# Fitting a minibinder to a bacterial asparaginase

A phenylalanine sits in a proline-rich loop of the probable L-asparaginase (ansA) from *Deinococcus radiodurans*. That loop and the helices near the enzyme's C-terminus form the site for an 80-residue minibinder. Every structure and outcome here is a computed estimate, and none has been measured.

Target sequence: MPASLPRLALIHTGGTIASRPSPDGRGLTPQTPPALPGLEGVQVSEHQPFNLPSPHVTPAHMQQLAHLIEQLAGGHDAVVVTHGTDTLEETAFFLHLCLPAGLPVVLTGSMRHAEEVSWDGPGNLLDAAQVALCPQTAGRGPLVVFGGDIFDARTVTKVHTSAVDAFGGYPGPIGRIDRTAAGPQVHYFARPEPRPTFRPVTLERRVEILYAYAGWQGEGYAGALERADGLVIAALGTGNLPPELLPLIAATDKPVVLATRTHAGPILPVYGYAGGGATLVEAGAIPASFLNAHKARLLLLVLLNLGASREDIRRVFTQGVF

Starting binder: SKVTITLRVDSPEEARKILWEIIFLAYKYGAEVEFYIRNGKVTFWIRVNDPEEAERIAEEIKKLAEELGLKVEVEVREKE

Co-folded model of the target and the binder:
């Protein structure tokens, strides 16, 4: 290690952390990114591949970001990404799938903008930088840091629309950063796990999500299946659907992945009634394990773009190879 | 002490035949795996802590490649 100072790449992509109220009163608009609070003894480079509210971020943007991070890896010890909070968890998961674990990558954002009292941008940004530079962070892959909590990219989700403490997920954070008189302290509650790095060349495949509800008879299913190379269904409870879906799922060779519309918990295909999860899996549906619908969609998208067969896709989801 | 197994496959088309089996094999051993394409060839890097496991993985890869009729280069390097 020839350099005397750590090298941090700070990548801005947009969001509330980079927004302010417009003068005309129509809401928040993009502005220049926030400055990193003083971080002594660290060389910081700044990059902005795009400046978007997170609802405008697509998997193509996520792939662009992954390529930039790989380009920066040789010249940096860690990466921090600022991102709008509505799709931050999707970008984090995409990077988890598509970047090797060696270079620390920490994503964060803010729930408040710079003109609000007690806005959370500077604290989240400083915490993210300090976690990213912490030696114990190496080898864990991309992480989300928010409100002092450190989250695994596979499980983190935004659980509140407006609270400053908006991020959670099942089973919860994997670590924490706290500030002490002696400086920041980072604690991890879990060890890093090995996993594959997926490298799709293109993202041209299509994956659509359908949402189950009481009285759903499969409206929209046929059209979605026709347009898509695979489907995710946000199913009921542990992975159950109305009985009308069973023959529809049985009739296709395209992958149909069952996630849950429930806030937390894995798919458990144990019910044997028509449309119960056991019958759907027997008919060929793929349980999403603990992934929520939009993360299951990203995994399915990546696997389809790598040419995975339906059986390869089933093995990845059910064996947790991600 | 990490041991790296490097597997090179002549083309993306040939690599696709073995890709998922390499991913699942690596997972079975708790190994990290990544791959990239350079000059039309695909290189896999599989990293494990145990040199004996690395030799077993390398042997399983060679056997799998033979079963699939693939020409592959397999190298095992011990680091640290």

Each variant is built from, and compared with, the best design so far, called the parent. All replacements are in the binder.

## 1. L19→A + I37→L

Binder residues L19 and I37 graze the target's L306 and V201, respectively. If the binder carried L19→A + I37→L, would binding get stronger?

No, it is predicted to weaken sharply, and no reliable complex emerges. Alanine may leave a gap beside the first helix, though either replacement could be responsible.

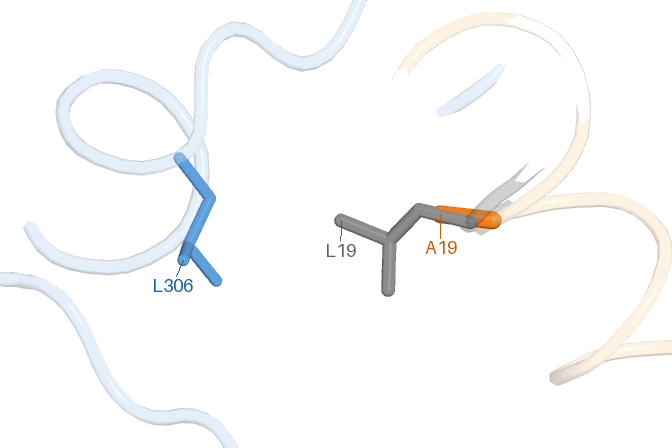
L19→A beside target L306, with the old side chain gray, the new one orange and the target blue. These views use one predicted model apiece and draw its polar contacts as dashes; the discussion ignores those that don't recur across predictions.

## 2. V33→I + T43→V

V33, on the binder's second strand, rests on target P196 and shares a backbone hydrogen bond with target T197. T43 has no steady contact. Should you prioritize V33→I + T43→V?

No, predicted binding falls. I33 keeps the same partners and V43 gains none, so the contacts don't explain the loss.

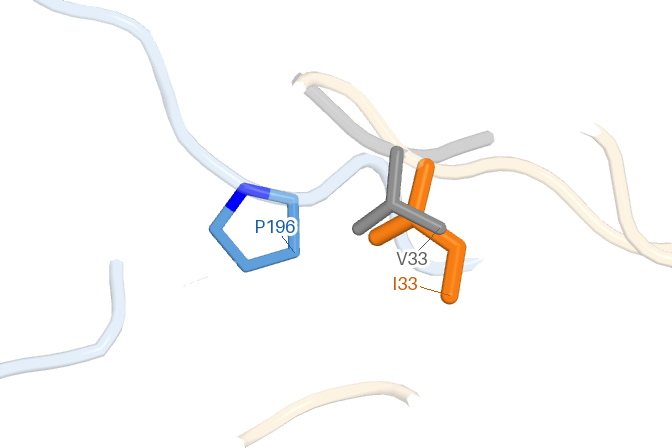
V33→I next to target P196.

## 3. K28→R + E32→I

The binder's E32 lies against target P194, while K28 has no lasting target partner. Suppose someone swapped in K28→R + E32→I. Would that be an upgrade?

No, it is a large predicted downgrade, leaving the binder's placement uncertain. Isoleucine may suit an exposed position poorly, but its effect isn't isolated.

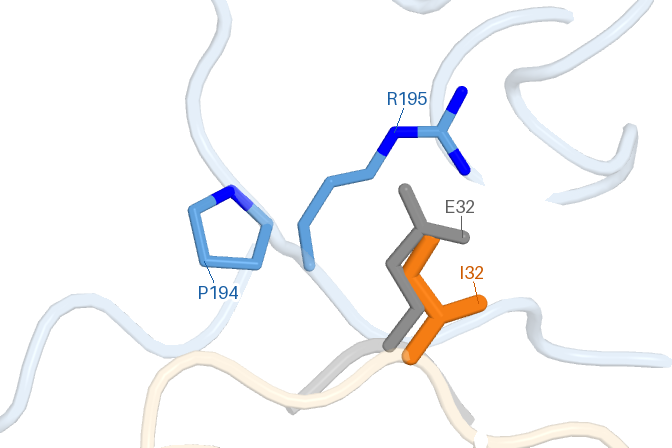
E32→I near target P194 and R195.

## 4. Y27→W + R38→E + V42→I + V72→I

Of these four, only Y27 steadily meets the target, touching V321 and hydrogen-bonding to the backbone of Q319. Do the replacements leave the target bound more firmly?

Yes, more firmly in the prediction, and this becomes the parent. W27 keeps target V321 but loses the hydrogen bond. Elsewhere, binder F35 reaches target F198, and a like-charge encounter between binder E21 and target D312 disappears. The broader ring may seat the helix better, though no single replacement can take credit.

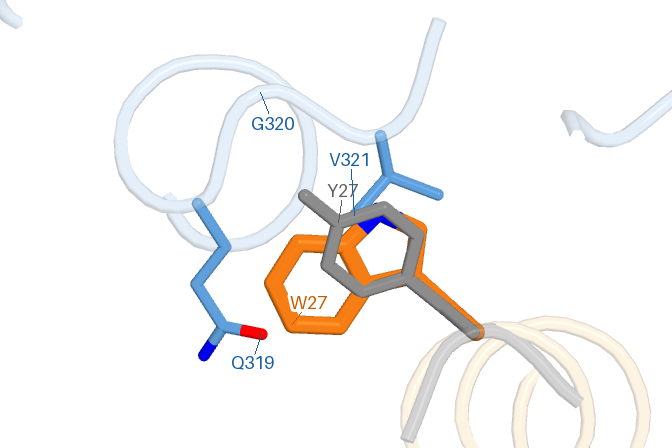
Y27→W beside target Q319, G320 and V321.

## 5. L7→F

L7, on the binder's first strand, makes no steady target contact. Would L7→F strengthen binding?

No, predicted binding stays about the same, and the parent stands. F7 remains outside the interface. New contacts from binder I23, W27 and I37 to target F198, R195 and V201, respectively, bring no clear benefit.

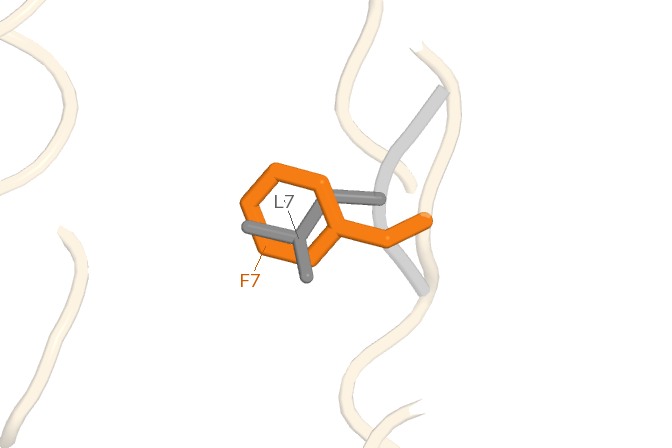
L7→F, with no target residue close enough to draw.

## 6. E38→R

The binder's E38 has no regular partner on the target. Does restoring arginine with E38→R deserve priority?

Not particularly, since computed binding is essentially unchanged and the parent keeps E38. R38 finds no partner either, while binder W27 gains target R195 and binder F35 loses target F198. Charge here seems to matter little.

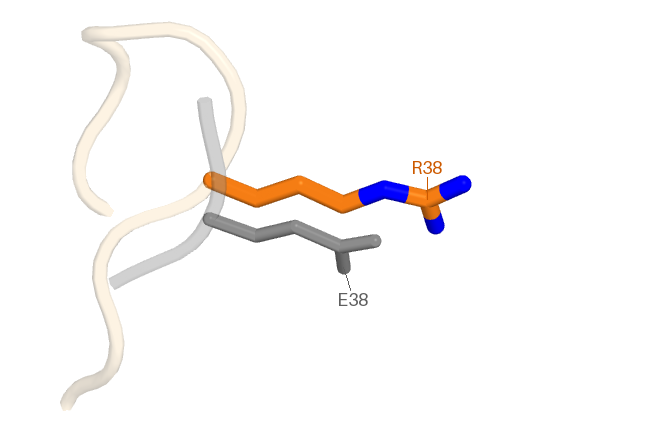
E38→R, with no target residue in drawing range.

## 7. F24→Q

F24, on the binder's first helix, nestles among target D312, R315, V316 and V321. Would swapping in F24→Q be an upgrade?

No, it is a steep predicted downgrade, with no dependable docking. Polar glutamine probably cannot replace a ring that covers valines and the carbon stems of charged side chains.

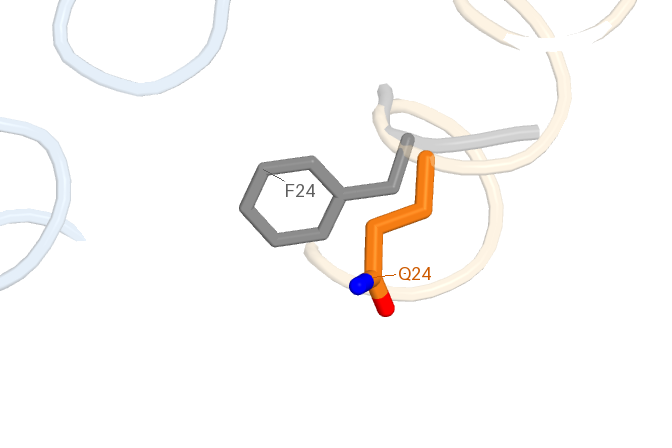
F24→Q, with the old binder overlaid on the new pose and no target residue nearby.

## 8. L7→F + I72→V

Neither L7 nor I72 consistently touches the target. Would L7→F + I72→V hold it more firmly than the parent does?

Yes, the modelled grip is firmer, and both carry forward. Neither new residue contacts the target steadily. Since L7→F alone is neutral, restoring V72 appears to help in its company, perhaps by making room for the ring within the binder.

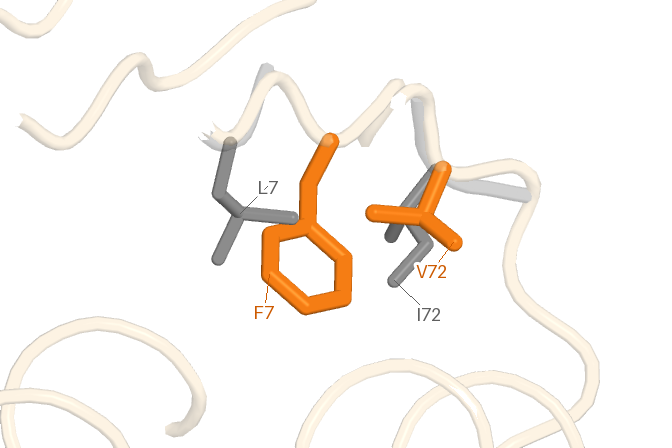
L7→F + I72→V, with the old binder overlaid on the new pose and no target residue nearby.

## 9. V33→T + E38→Y + I42→V

V33 still meets target P196 and T197, while E38 and I42 lack steady contacts. If the binder carried these three replacements, would binding strengthen?

No, it is expected to weaken. T33 keeps both partners. Binder E21 pairs with target R315 but approaches like-charged D312, and binder W27 hydrogen-bonds to target Q319's backbone. Meanwhile, binder E34 and F35 lose target P100 and F198, respectively. The polar gains may not repay that lost packing.

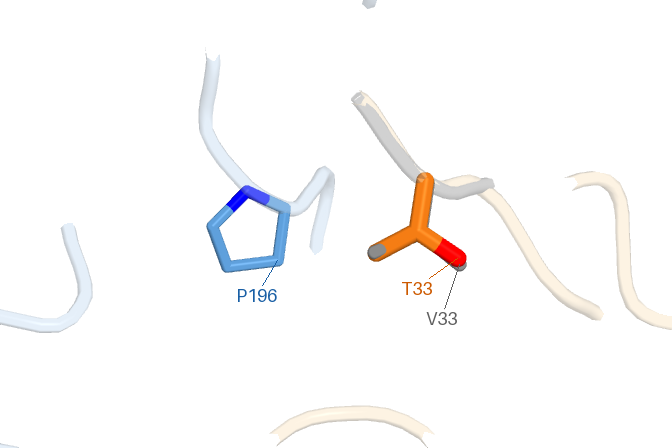
V33→T next to target P196.

## 10. E38→R + I42→V + N49→W

These binder positions, two on strands and one in a loop, have no stable target contacts. Should you prioritize E38→R + I42→V + N49→W?

No, predicted binding falls sharply, with no trustworthy arrangement of the pair. Tryptophan might disturb the loop, but the contacts offer no explanation.

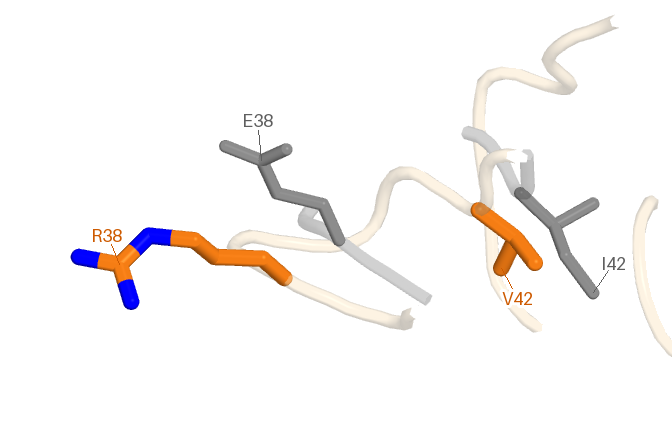
E38→R + I42→V, with the old binder overlaid on the new pose and no target residue nearby.

## 11. F35→W + E38→T + I42→V

F35 fits against target F198, R199 and L306, while E38 and I42 sit outside the interface. Suppose all three replacements went in. Would that be an upgrade?

No, it is a predicted downgrade. W35 retains target R199 and L306 and adds a backbone hydrogen bond to R199, but loses F198. Binder R16 also leaves target G307. Tryptophan may be too bulky here, although its companions could contribute.

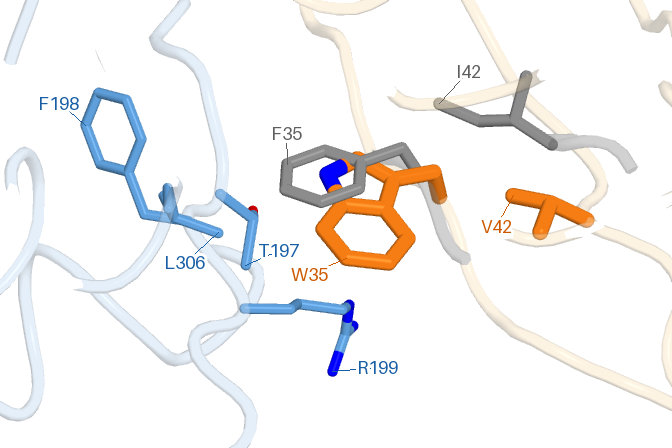
F35→W + I42→V with target T197, F198, R199 and L306.

## 12. G30→N + E34→Q + E38→R

The binder's G30 brushes target P194, E34 touches target P100 and forms a salt bridge with R199, and E38 lacks a partner. Do these replacements leave the target held more firmly?

Yes, predicted binding is firmer, making this the new parent. N30 settles against target P194, while Q34 keeps P100 and trades the salt bridge for a hydrogen bond to R199. Binder R38 remains unpaired and is neutral in variant 6, so the other two are likelier contributors, perhaps through a closer fit along the target loop.

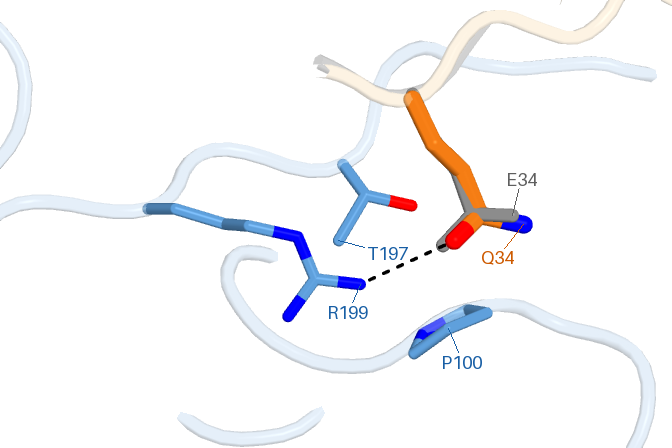
E34→Q among target P100, T197 and R199.

## 13. F24→D + E32→L

F24 covers target D312, R315, V316 and V321, while E32 skims target A101, P194 and R195. With F24→D + E32→L, would binding get stronger?

No, it is predicted to weaken greatly, and no convincing complex forms. As with glutamine, losing the ring is the likely cause. Aspartate could also repel target D312, and binder L32 may share the blame.

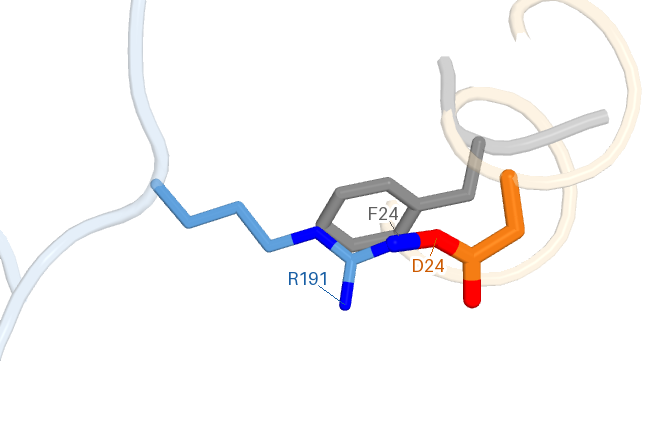
F24→D near target R191, with the old binder overlaid on the new pose.

## 14. I23→M + Q34→F + F35→Y

I23 contacts target P196 and F198, Q34 meets target P100 and R199, and F35 lies against target F198, R199 and L306. Should this triple replacement be a priority?

No, computed binding drops steeply, and the binder has no reliable position. Altering two neighbors of target F198 while removing glutamine's hydrogen bond may spoil the fit, but the effects can't be separated.

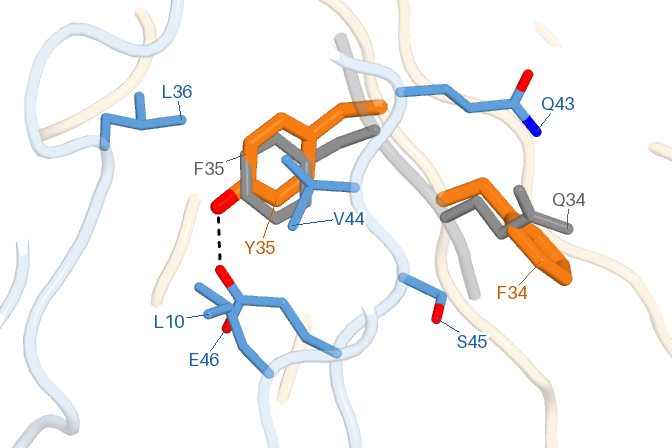
Q34→F + F35→Y near target L10, L36 and Q43 through E46, with the old binder overlaid on the new pose.

## What this target wants

Variant 12 is the best overall, carrying L7→F + Y27→W + G30→N + E34→Q + V42→I. Its predicted binding is far better than the starting design's, with moderate confidence in the interface.

Final binder: SKVTITFRVDSPEEARKILWEIIFLAWKYNAEVQFYIRNGKITFWIRVNDPEEAERIAEEIKKLAEELGLKVEVEVREKE

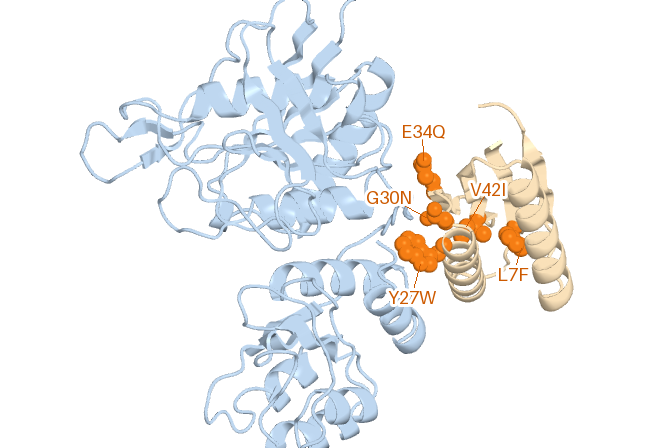
The final complex, with the target pale blue, the binder pale orange and side chains that differ from the start as orange spheres.

The predictions favor a hydrophobic helix face. Binder W20 covers target F198, L303 and L306, supported by binder L19 and I23, while the binder's F24 and W27 rings meet target V321.

Along the binder's second strand, they favor compact V33 against target P196, backbone pairing with target T197, polar Q34 beside target R199, and F35 against target F198. Just before that strand, N30 reaches target P194.

They argue against polar or charged replacements for binder F24. More tentatively, since these come only in combinations, they disfavor shrinking L19, replacing V33, enlarging F35 or making E32 hydrophobic.